# Mutations in a minibinder against a Dermacoccus SRPBCC family protein

The binder covered a largely hydrophobic helical stretch of an SRPBCC family protein from Dermacoccus, along with a neighboring loop rich in aromatic residues. Lysines at one end of the helical stretch gave this surface a charged edge.

Target sequence: MEFSTTQEIHADLATVWAALGDPQNWVKWMDDLTDVKPENGTTAPGPGARYSASQAWWRFDNQRLTIHDYRPNERLTYSAETTGGGVTFEYTLRQVDERHVAVHFLLRMDSTFAKVNASMSGPLLEKKLNAEAAQLRDYCEAQASTRTA

Starting binder, 70 residues: SLLETLARVMKAAREEVRARKERGPVTPDEVREIMEALIREYGLDPEDFLIKLSKMNNPDGDILVFIFPR

Backbone model:
Amino acid sequence: MEFSTTQEIHADLATVWAALGDPQNWVKWMDDLTDVKPENGTTAPGPGARYSASQAWWRFDNQRLTIHDYRPNERLTYSAETTGGGVTFEYTLRQVDERHVAVHFLLRMDSTFAKVNASMSGPLLEKKLNAEAAQLRDYCEAQASTRTA
Amino acid sequence: SLLETLARVMKAAREEVRARKERGPVTPDEVREIMEALIREYGLDPEDFLIKLSKMNNPDGDILVFIFPR
Repeated sequence: MEFSTTQEIHADLATVWAALGDPQNWVKWMDDLTDVKPENGTTAPGPGARYSASQAWWRFDNQRLTIHDYRPNERLTYSAETTGGGVTFEYTLRQVDERHVAVHFLLRMDSTFAKVNASMSGPLLEKKLNAEAAQLRDYCEAQASTRTA
Repeated sequence: SLLETLARVMKAAREEVRARKERGPVTPDEVREIMEALIREYGLDPEDFLIKLSKMNNPDGDILVFIFPR
């Protein structure tokens, strides 16, 4: 199962990437995320970087995040894995102009019961992804506003 | 099949949660109890599954529900 959305963000690319490109910064704008800690010797974001996180839809002790693709200012692909399956997320940035970035959000569910879970929670996952995209926009646009001075 | 039975369980759970929300807020623990009861009603054992729940931060009080094999 797969869902995607595009969010137009009126901020500079560096502002948008600062919010997205380090999972430890996600707590600043993703309102249902409570903690993100590096694991397995992770010192910086990049392929193979691992984190533990608490996120509303995976409220259990150890949700593992693994970065699979990391292209500064362009793309971040990661998986959130639990017993029984996982979800893949991908953010792709396209700079439209100096203060306008289009961010493409992709969510893919690769669980054992993916069809059952998609049939029940698919619309809510879309609603959640759209809400998170708006949270990123609002945060980045607020950050860019303070930096224009 | 198992997947067809689980799909019916999940649909019934969604309907029960919606009905309860008309009477007031529903907690993740209440949704878990509904899920476990329906799993049993449809002839399955809740011990065979992991039920993962997440409360969305929105005005509707939506709760995401996922089920995985244990």

The binder's first helix lay against target Phe113, Val116 and Met120, and its first strand met target Trp57 and Phe60. Its second strand made backbone hydrogen bonds to target Asn117 and Ser121.

All structures and outcomes here were computed, and none was measured. Each mutant was built on and compared with the reference, the best design up to that point. Mutations were carried forward only where stated.

## L3P/A7M/S54H

Binder Leu3 lay against target Phe113, Ala7 grazed target Val116, and Ser54 hydrogen-bonded to the target backbone at Ala56 and Trp57. Predicted affinity was essentially unchanged. Met7 met target Val116 and His54 bonded to target Asp32, perhaps offsetting the contacts given up at positions 3 and 54.

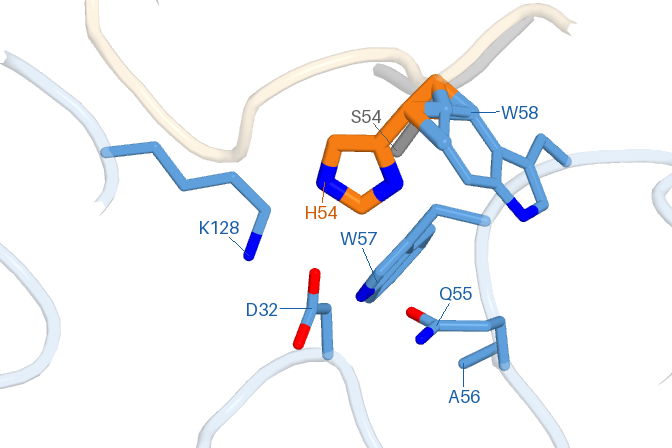
S54H near target Asp32 and Trp57, with the old side chain gray, the new one orange and target residues blue. Here and below, any dashes link polar atoms that lie close in one sampled model; the text goes by what most predictions agree on, which may be fewer bonds.

## K52F/D62F/L64Y/F66H

Binder Lys52 touched target Phe60, Asp62 paired with target Lys127, and Leu64 and Phe66 shared target Trp57 and Leu125. Predicted affinity fell sharply. No reliable pose emerged, so disruption of the salt bridge or hydrophobic packing remained conjecture.

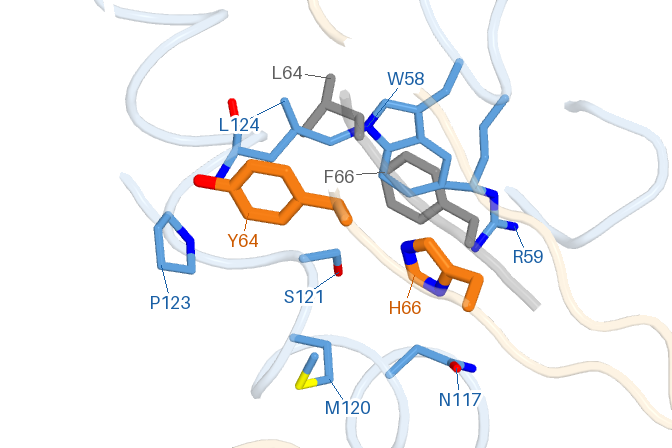
F66H and L64Y with target Trp58, Asn117 and Leu124.

## R14F/N57F/V65G/F66S

Binder Arg14 and Val65 touched target Met120, Asn57 grazed target Asp31, and Phe66 sat among target Trp57, Met109 and Leu125. The set was expected to hurt binding badly. The binder could not be placed with confidence, possibly because glycine and serine stripped hydrophobic bulk from its second strand.

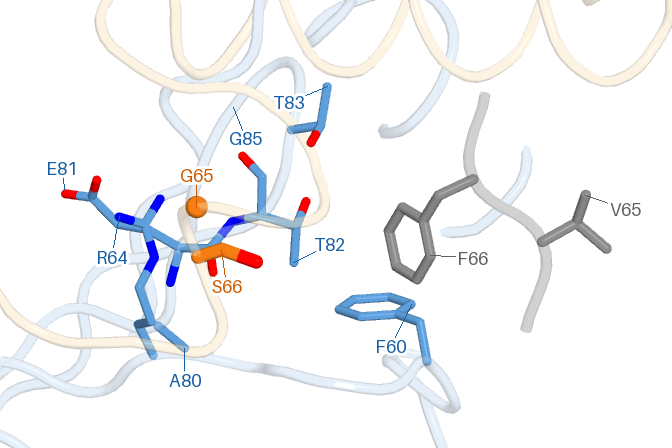
F66S and V65G, laid onto the reference pose, with target Phe60 and Thr82.

## R14A/M35L/N57Q

Binder Arg14 rested on target Met120, Met35 had no lasting contact, and Asn57 skimmed target Asp31. Predicted affinity held level. Ala14 and its neighbor Ala13 both touched target Met120, suggesting that the arginine was dispensable.

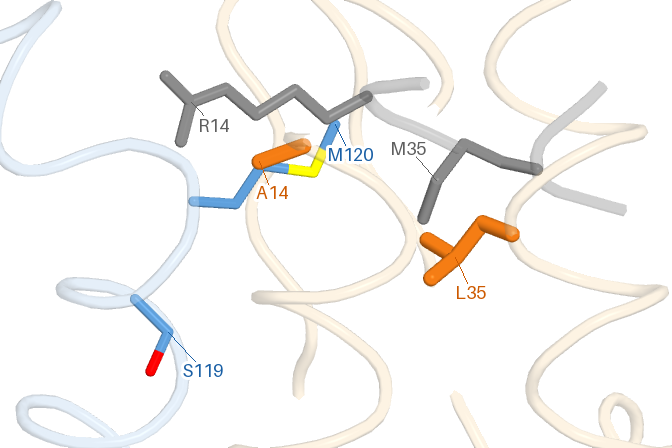
R14A and M35L with target Ser119 and Met120.

## M10L/R14Y/S54H/F66V

Binder Met10 and Arg14 shared target Met120, while Ser54 and Phe66 both touched target Trp57. Predicted affinity rose, and this mutant became the reference. Tyr14 hydrogen-bonded to target Ser121 and lay against target Leu124, a pairing suited to a ring bearing a hydroxyl. His54 bonded to target Asp32, Leu10 kept target Met120, and Val66 kept target Met109 and Asn117. The new hydrogen bonds may have contributed, but no mutation was isolated.

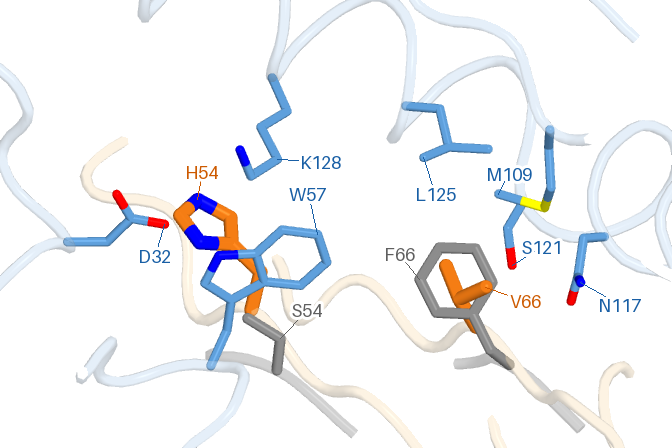
S54H and F66V with target Asp32, Trp57 and Asn117.

## A7E/Y14R/H54S/F68Y

Binder Ala7 touched target Met120, Tyr14 and His54 bonded to target Ser121 and Asp32, and Phe68 met target Val87. The combination was predicted to impair binding severely. Both hydrogen bonds vanished, Tyr68 shifted to target Gly85 and Gly86, and Glu7 put a charge against nonpolar target Val116. Any of these could have been costly.

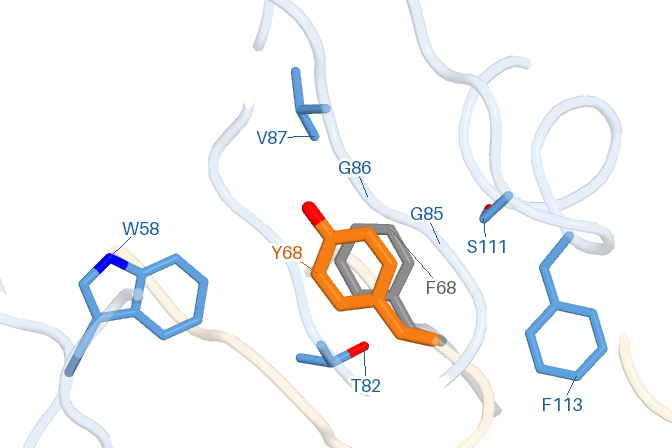
F68Y with target Gly85, Gly86 and Val87.

## L53I/N57T/V66I

Binder Leu53 brushed target Trp57 and Trp58, Asn57 bonded to target Asp31, and Val66 touched target Met109 and Asn117. Little changed in predicted affinity. These contacts all survived, as might be expected of conservative replacements, and Ile66 also reached target Leu125 without evident benefit.

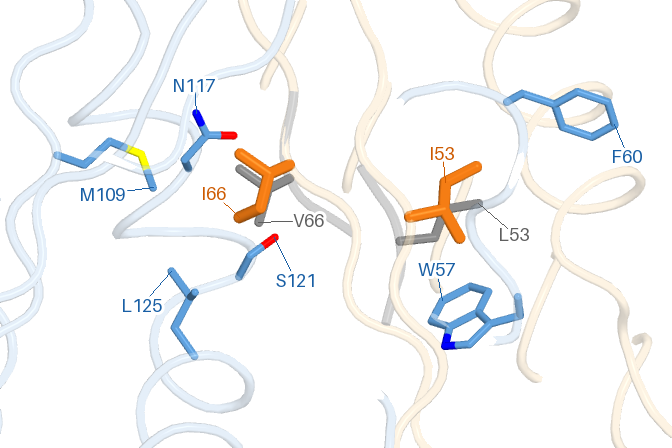
V66I and L53I with target Trp57, Met109 and Leu125.

## L3P/P28L/M56F

Binder Leu3 touched target Phe113 and Val116, Pro28 lacked a stable contact, and Met56 lay on target Lys127. These mutations were predicted to improve binding and entered the reference. Pro3 met target Thr112 and Phe113, Leu28 reached target Trp57, and Phe56 spanned target Leu124, Lys127 and Lys128. Broader nonpolar coverage probably helped, since lysine's long carbon chain can support an aromatic ring.

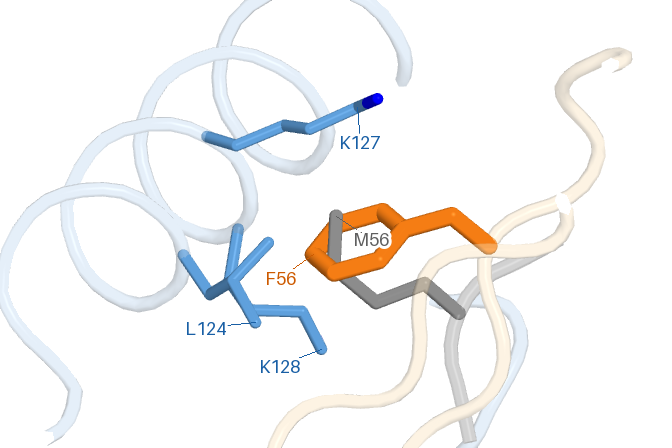
M56F with target Leu124, Lys127 and Lys128.

## L10M/Y14R/L28P

Binder Leu10 touched target Met120, Tyr14 engaged target Ser121 and Leu124, and Leu28 met target Trp57. With the starting residues restored, predicted affinity fell steeply. Met10 and Arg14 both lay on target Met120, the tyrosine's hydrogen bond was gone, and Pro28 only grazed target Trp57. The replaced residues apparently mattered, at least as a group.

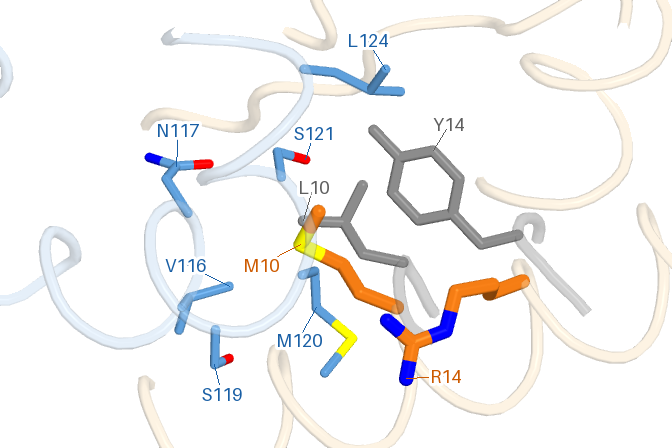
L10M and Y14R with target Met120, Ser121 and Leu124.

## Y14F/D62E/L64V/R70M

Binder Tyr14 bonded to target Ser121, Asp62 paired with target Lys127, Leu64 reached target Lys128, and Arg70 made a backbone hydrogen bond to target Thr83. A large fall in predicted affinity followed. Glu62 preserved the salt bridge, but both hydrogen bonds disappeared and Val64 fell short of target Lys128. Those losses were the likelier causes.

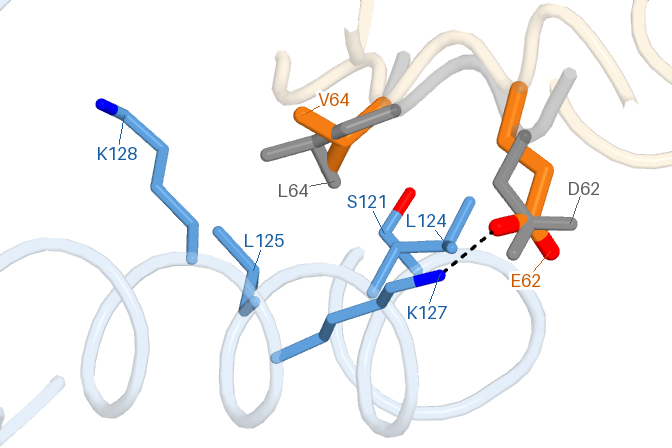
L64V and D62E with target Leu124, Lys127 and Lys128.

## L28P/H54N

Binder Leu28 lay on target Trp57, and His54 sat against target Asp32 and Lys128. The pair was expected to hurt binding. Pro28 still touched target Trp57, whereas Asn54 lost target Asp32. Both smaller side chains may have filled the interface less well.

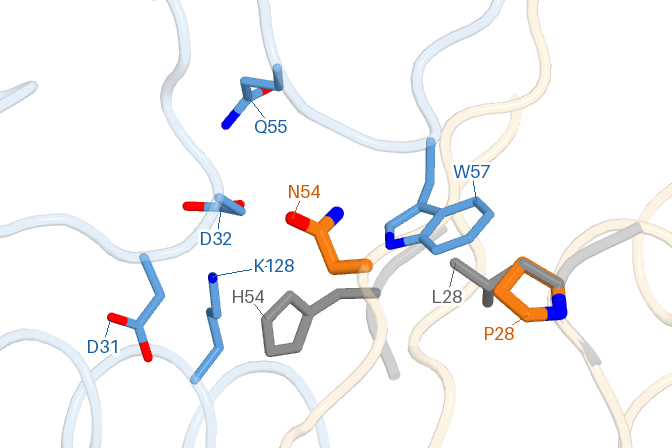
H54N and L28P with target Asp32, Trp57 and Lys128.

## L2F/L50R/L64F

Binder Leu2 touched target Phe113, Leu50 skimmed target Trp58 and Thr82, and Leu64 nestled among target Leu124, Leu125 and Lys128. Predicted affinity fell far below that of the reference. Phe2 kept its partner and Arg50 made only glancing contacts. Phe64 reached target Trp57 while binder Leu28 lost it, suggesting that the larger ring disturbed nearby packing.

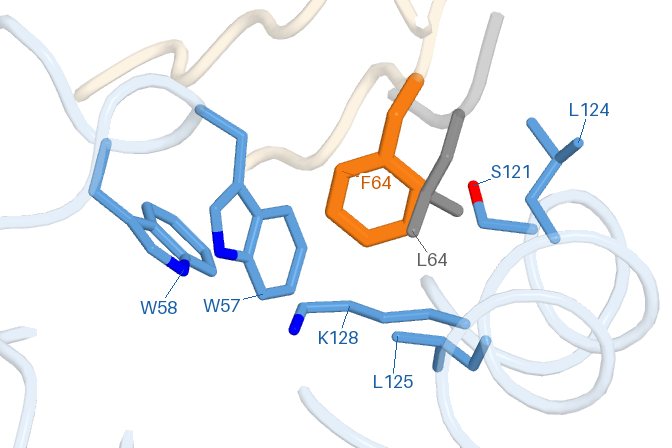
L64F with target Trp57, Leu124 and Leu125.

## F56Y/L64Y/V66H/I67N

Binder Phe56 and Leu64 covered target Leu124 and Lys128, while Val66 and Ile67 engaged target Asn117. The mutations were predicted to impair binding greatly. No dependable pose was found, perhaps because the more polar side chains suited this hydrophobic surface poorly.

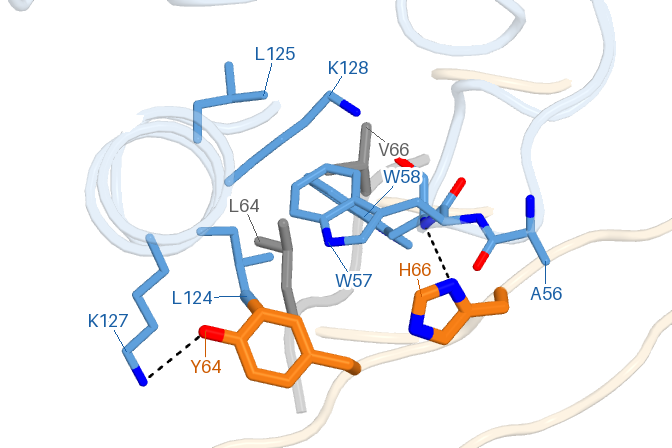
L64Y and V66H with target Trp57, Leu124 and Leu125.

## K52L/N58D

Binder Lys52 hydrogen-bonded to target Gln63, and Asn58 lightly touched target Lys127. The pair was expected to help binding and was carried into the reference. Leu52 settled against target Trp58, and Asp58 formed a salt bridge with target Lys127. Nonpolar contact with the indole ring, charge pairing or both could explain the gain.

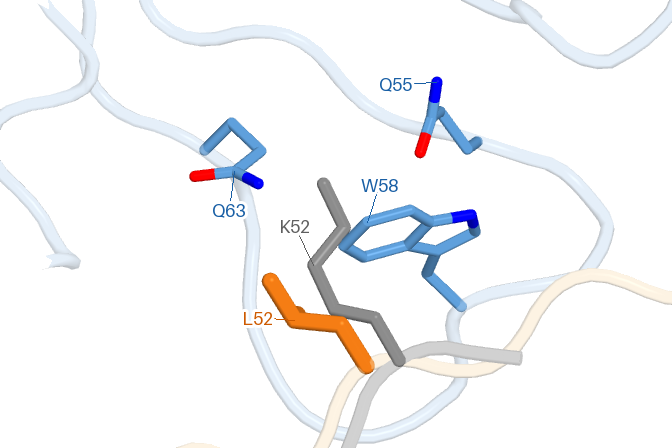
K52L with target Trp58 and Gln63.

## L10R/V65K/R70K

Binder Leu10 touched target Asn117 and Met120, Val65 made a backbone hydrogen bond to target Ser121, and Arg70 paired with target Asp61. Predicted affinity fell heavily. The pose became uncertain, plausibly because charges replaced two hydrophobic residues close to the target's helical stretch.

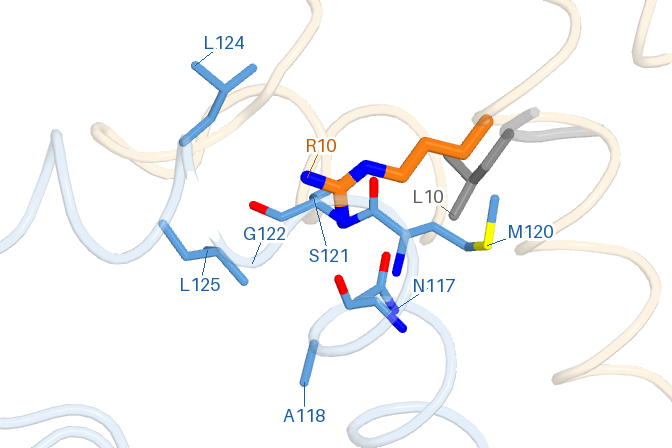
L10R, laid onto the reference pose, with target Asn117, Met120 and Ser121.

## V65Y/F68T/P69W

Binder Val65 bonded to target Ser121, Phe68 sat among target Thr83, Val87, Phe113, Ala114 and Asn117, and Pro69 touched target Phe113. This set was expected to hurt binding severely. Tyr65 and Trp69 kept the old contacts, but Thr68 touched only target Gly86. Vacating the ring's site probably contributed, as may altered packing along the binder's first helix.

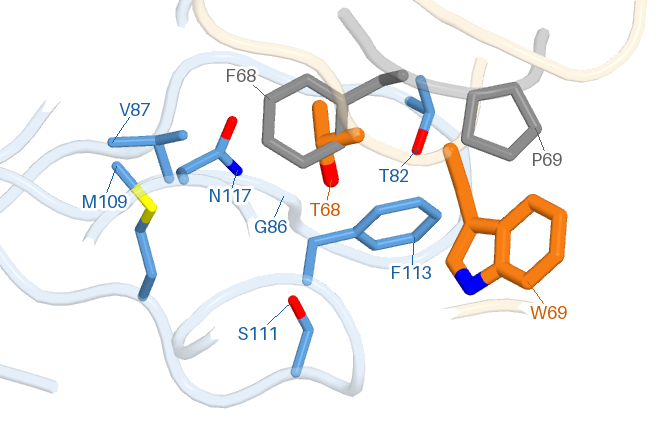
F68T and P69W with target Gly86, Val87 and Phe113.

## P3L/L53M/F56W/F68Y

Binder Pro3 touched target Thr112 and Phe113, Leu53 grazed target Trp58, Phe56 covered the target's lysine edge, and Phe68 lay between target Val87 and Asn117. The result was a steep fall in predicted affinity. Leu3, Met53 and Trp56 kept or added contacts, whereas Tyr68 touched only target Thr82 and Phe113. Its hydroxyl may have fitted poorly, although F68Y was never tested alone.

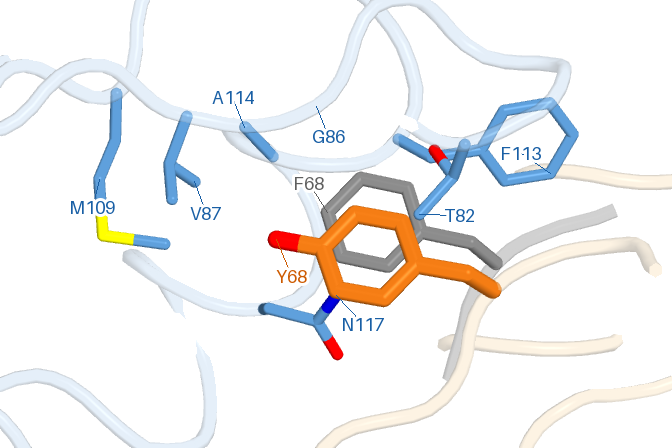
F68Y with target Thr82, Val87 and Phe113.

## L53V/H54S/L64P

Binder Leu53 brushed target Trp57, His54 bonded to target Asp32, and Leu64 touched target Leu124, Leu125 and Lys128. The mutations were predicted to impair binding. Val53 lay against target Trp57 and Ser54 bonded to target Asp32 and Lys128, but Pro64 lost target Leu125. Proline, which lacks a backbone NH, may also have weakened the strand.

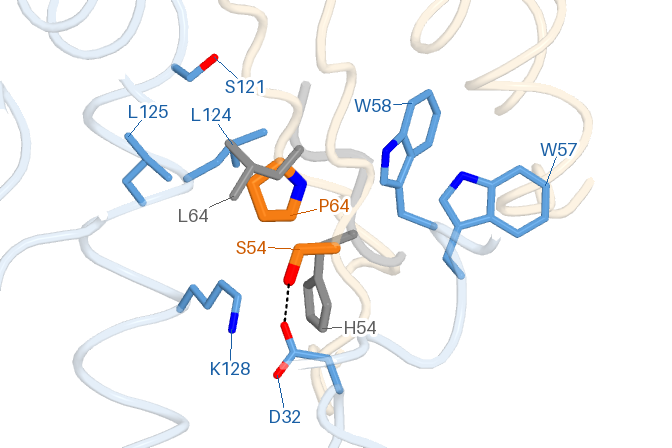
H54S and L64P with target Asp32, Leu125 and Lys128.

## K11L/L28E/L53K/K55L

Binder Lys11 touched target Met120, Leu28 lay on target Trp57, Leu53 skimmed target Trp57 and Trp58, and Lys55 had no persistent partner. Predicted affinity fell sharply. Without a trustworthy pose the cause was unclear, though new charges beside the target's aromatic loop were plausible contributors.

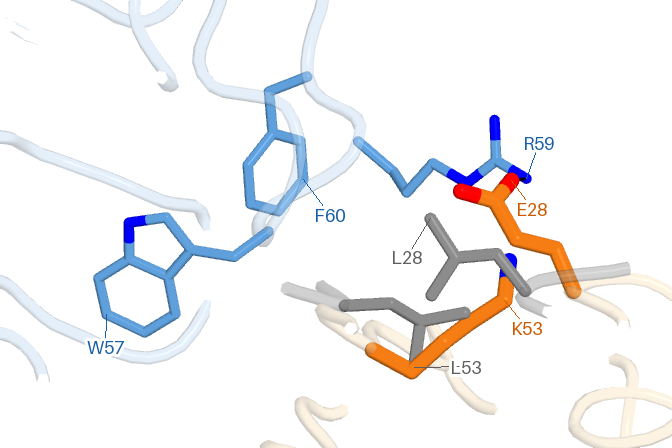
L53K and L28E with target Trp57, Arg59 and Phe60.

## The final design

The best design was the reference established by K52L/N58D. It carried L3P/M10L/R14Y/P28L/K52L/S54H/M56F/N58D/F66V, and its predicted affinity was far above that of the start, with a confidently modelled interface.

Final sequence: SLPETLARVLKAAYEEVRARKERGPVTLDEVREIMEALIREYGLDPEDFLILLHKFNDPDGDILVVIFPR

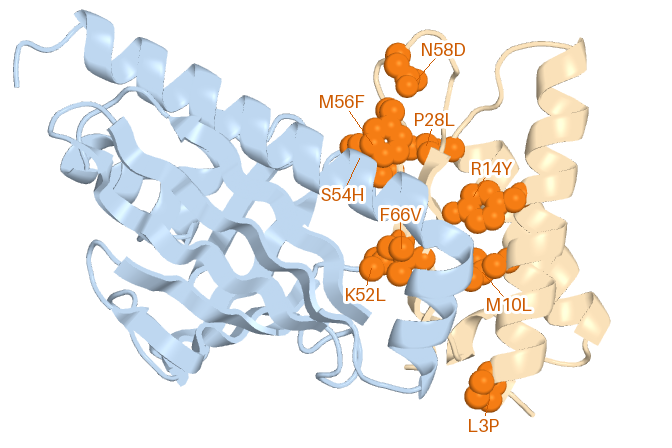
The final complex, with the target pale blue, the binder pale orange and side chains that differ from the start as orange spheres.

## What the predictions favored

Because mutations came in groups, preferences at single positions remained inferences. The predictions favored a hydrophobic second strand whose Val65 and Ile67 made backbone hydrogen bonds to target Ser121 and Asn117. On that strand, Leu64 fitted against target Leu124 and Leu125, and Phe68 among target Val87, Phe113 and Ala114. Every mutant that replaced either had lower predicted affinity, whereas binder position 66 accepted valine or isoleucine.

Around this core, the favored binder placed Leu10 on target Met120, Tyr14 at target Ser121 and His54 at target Asp32. Its Leu28 and Leu52 covered target Trp57 and Trp58, while its Phe56, Asp58 and Asp62 met target Lys127 with a ring and negative charges. The predictions argued against charges at binder positions 10, 28 and 65, polar residues at 66, loss of the tyrosine at 14, and even an added hydroxyl at 68.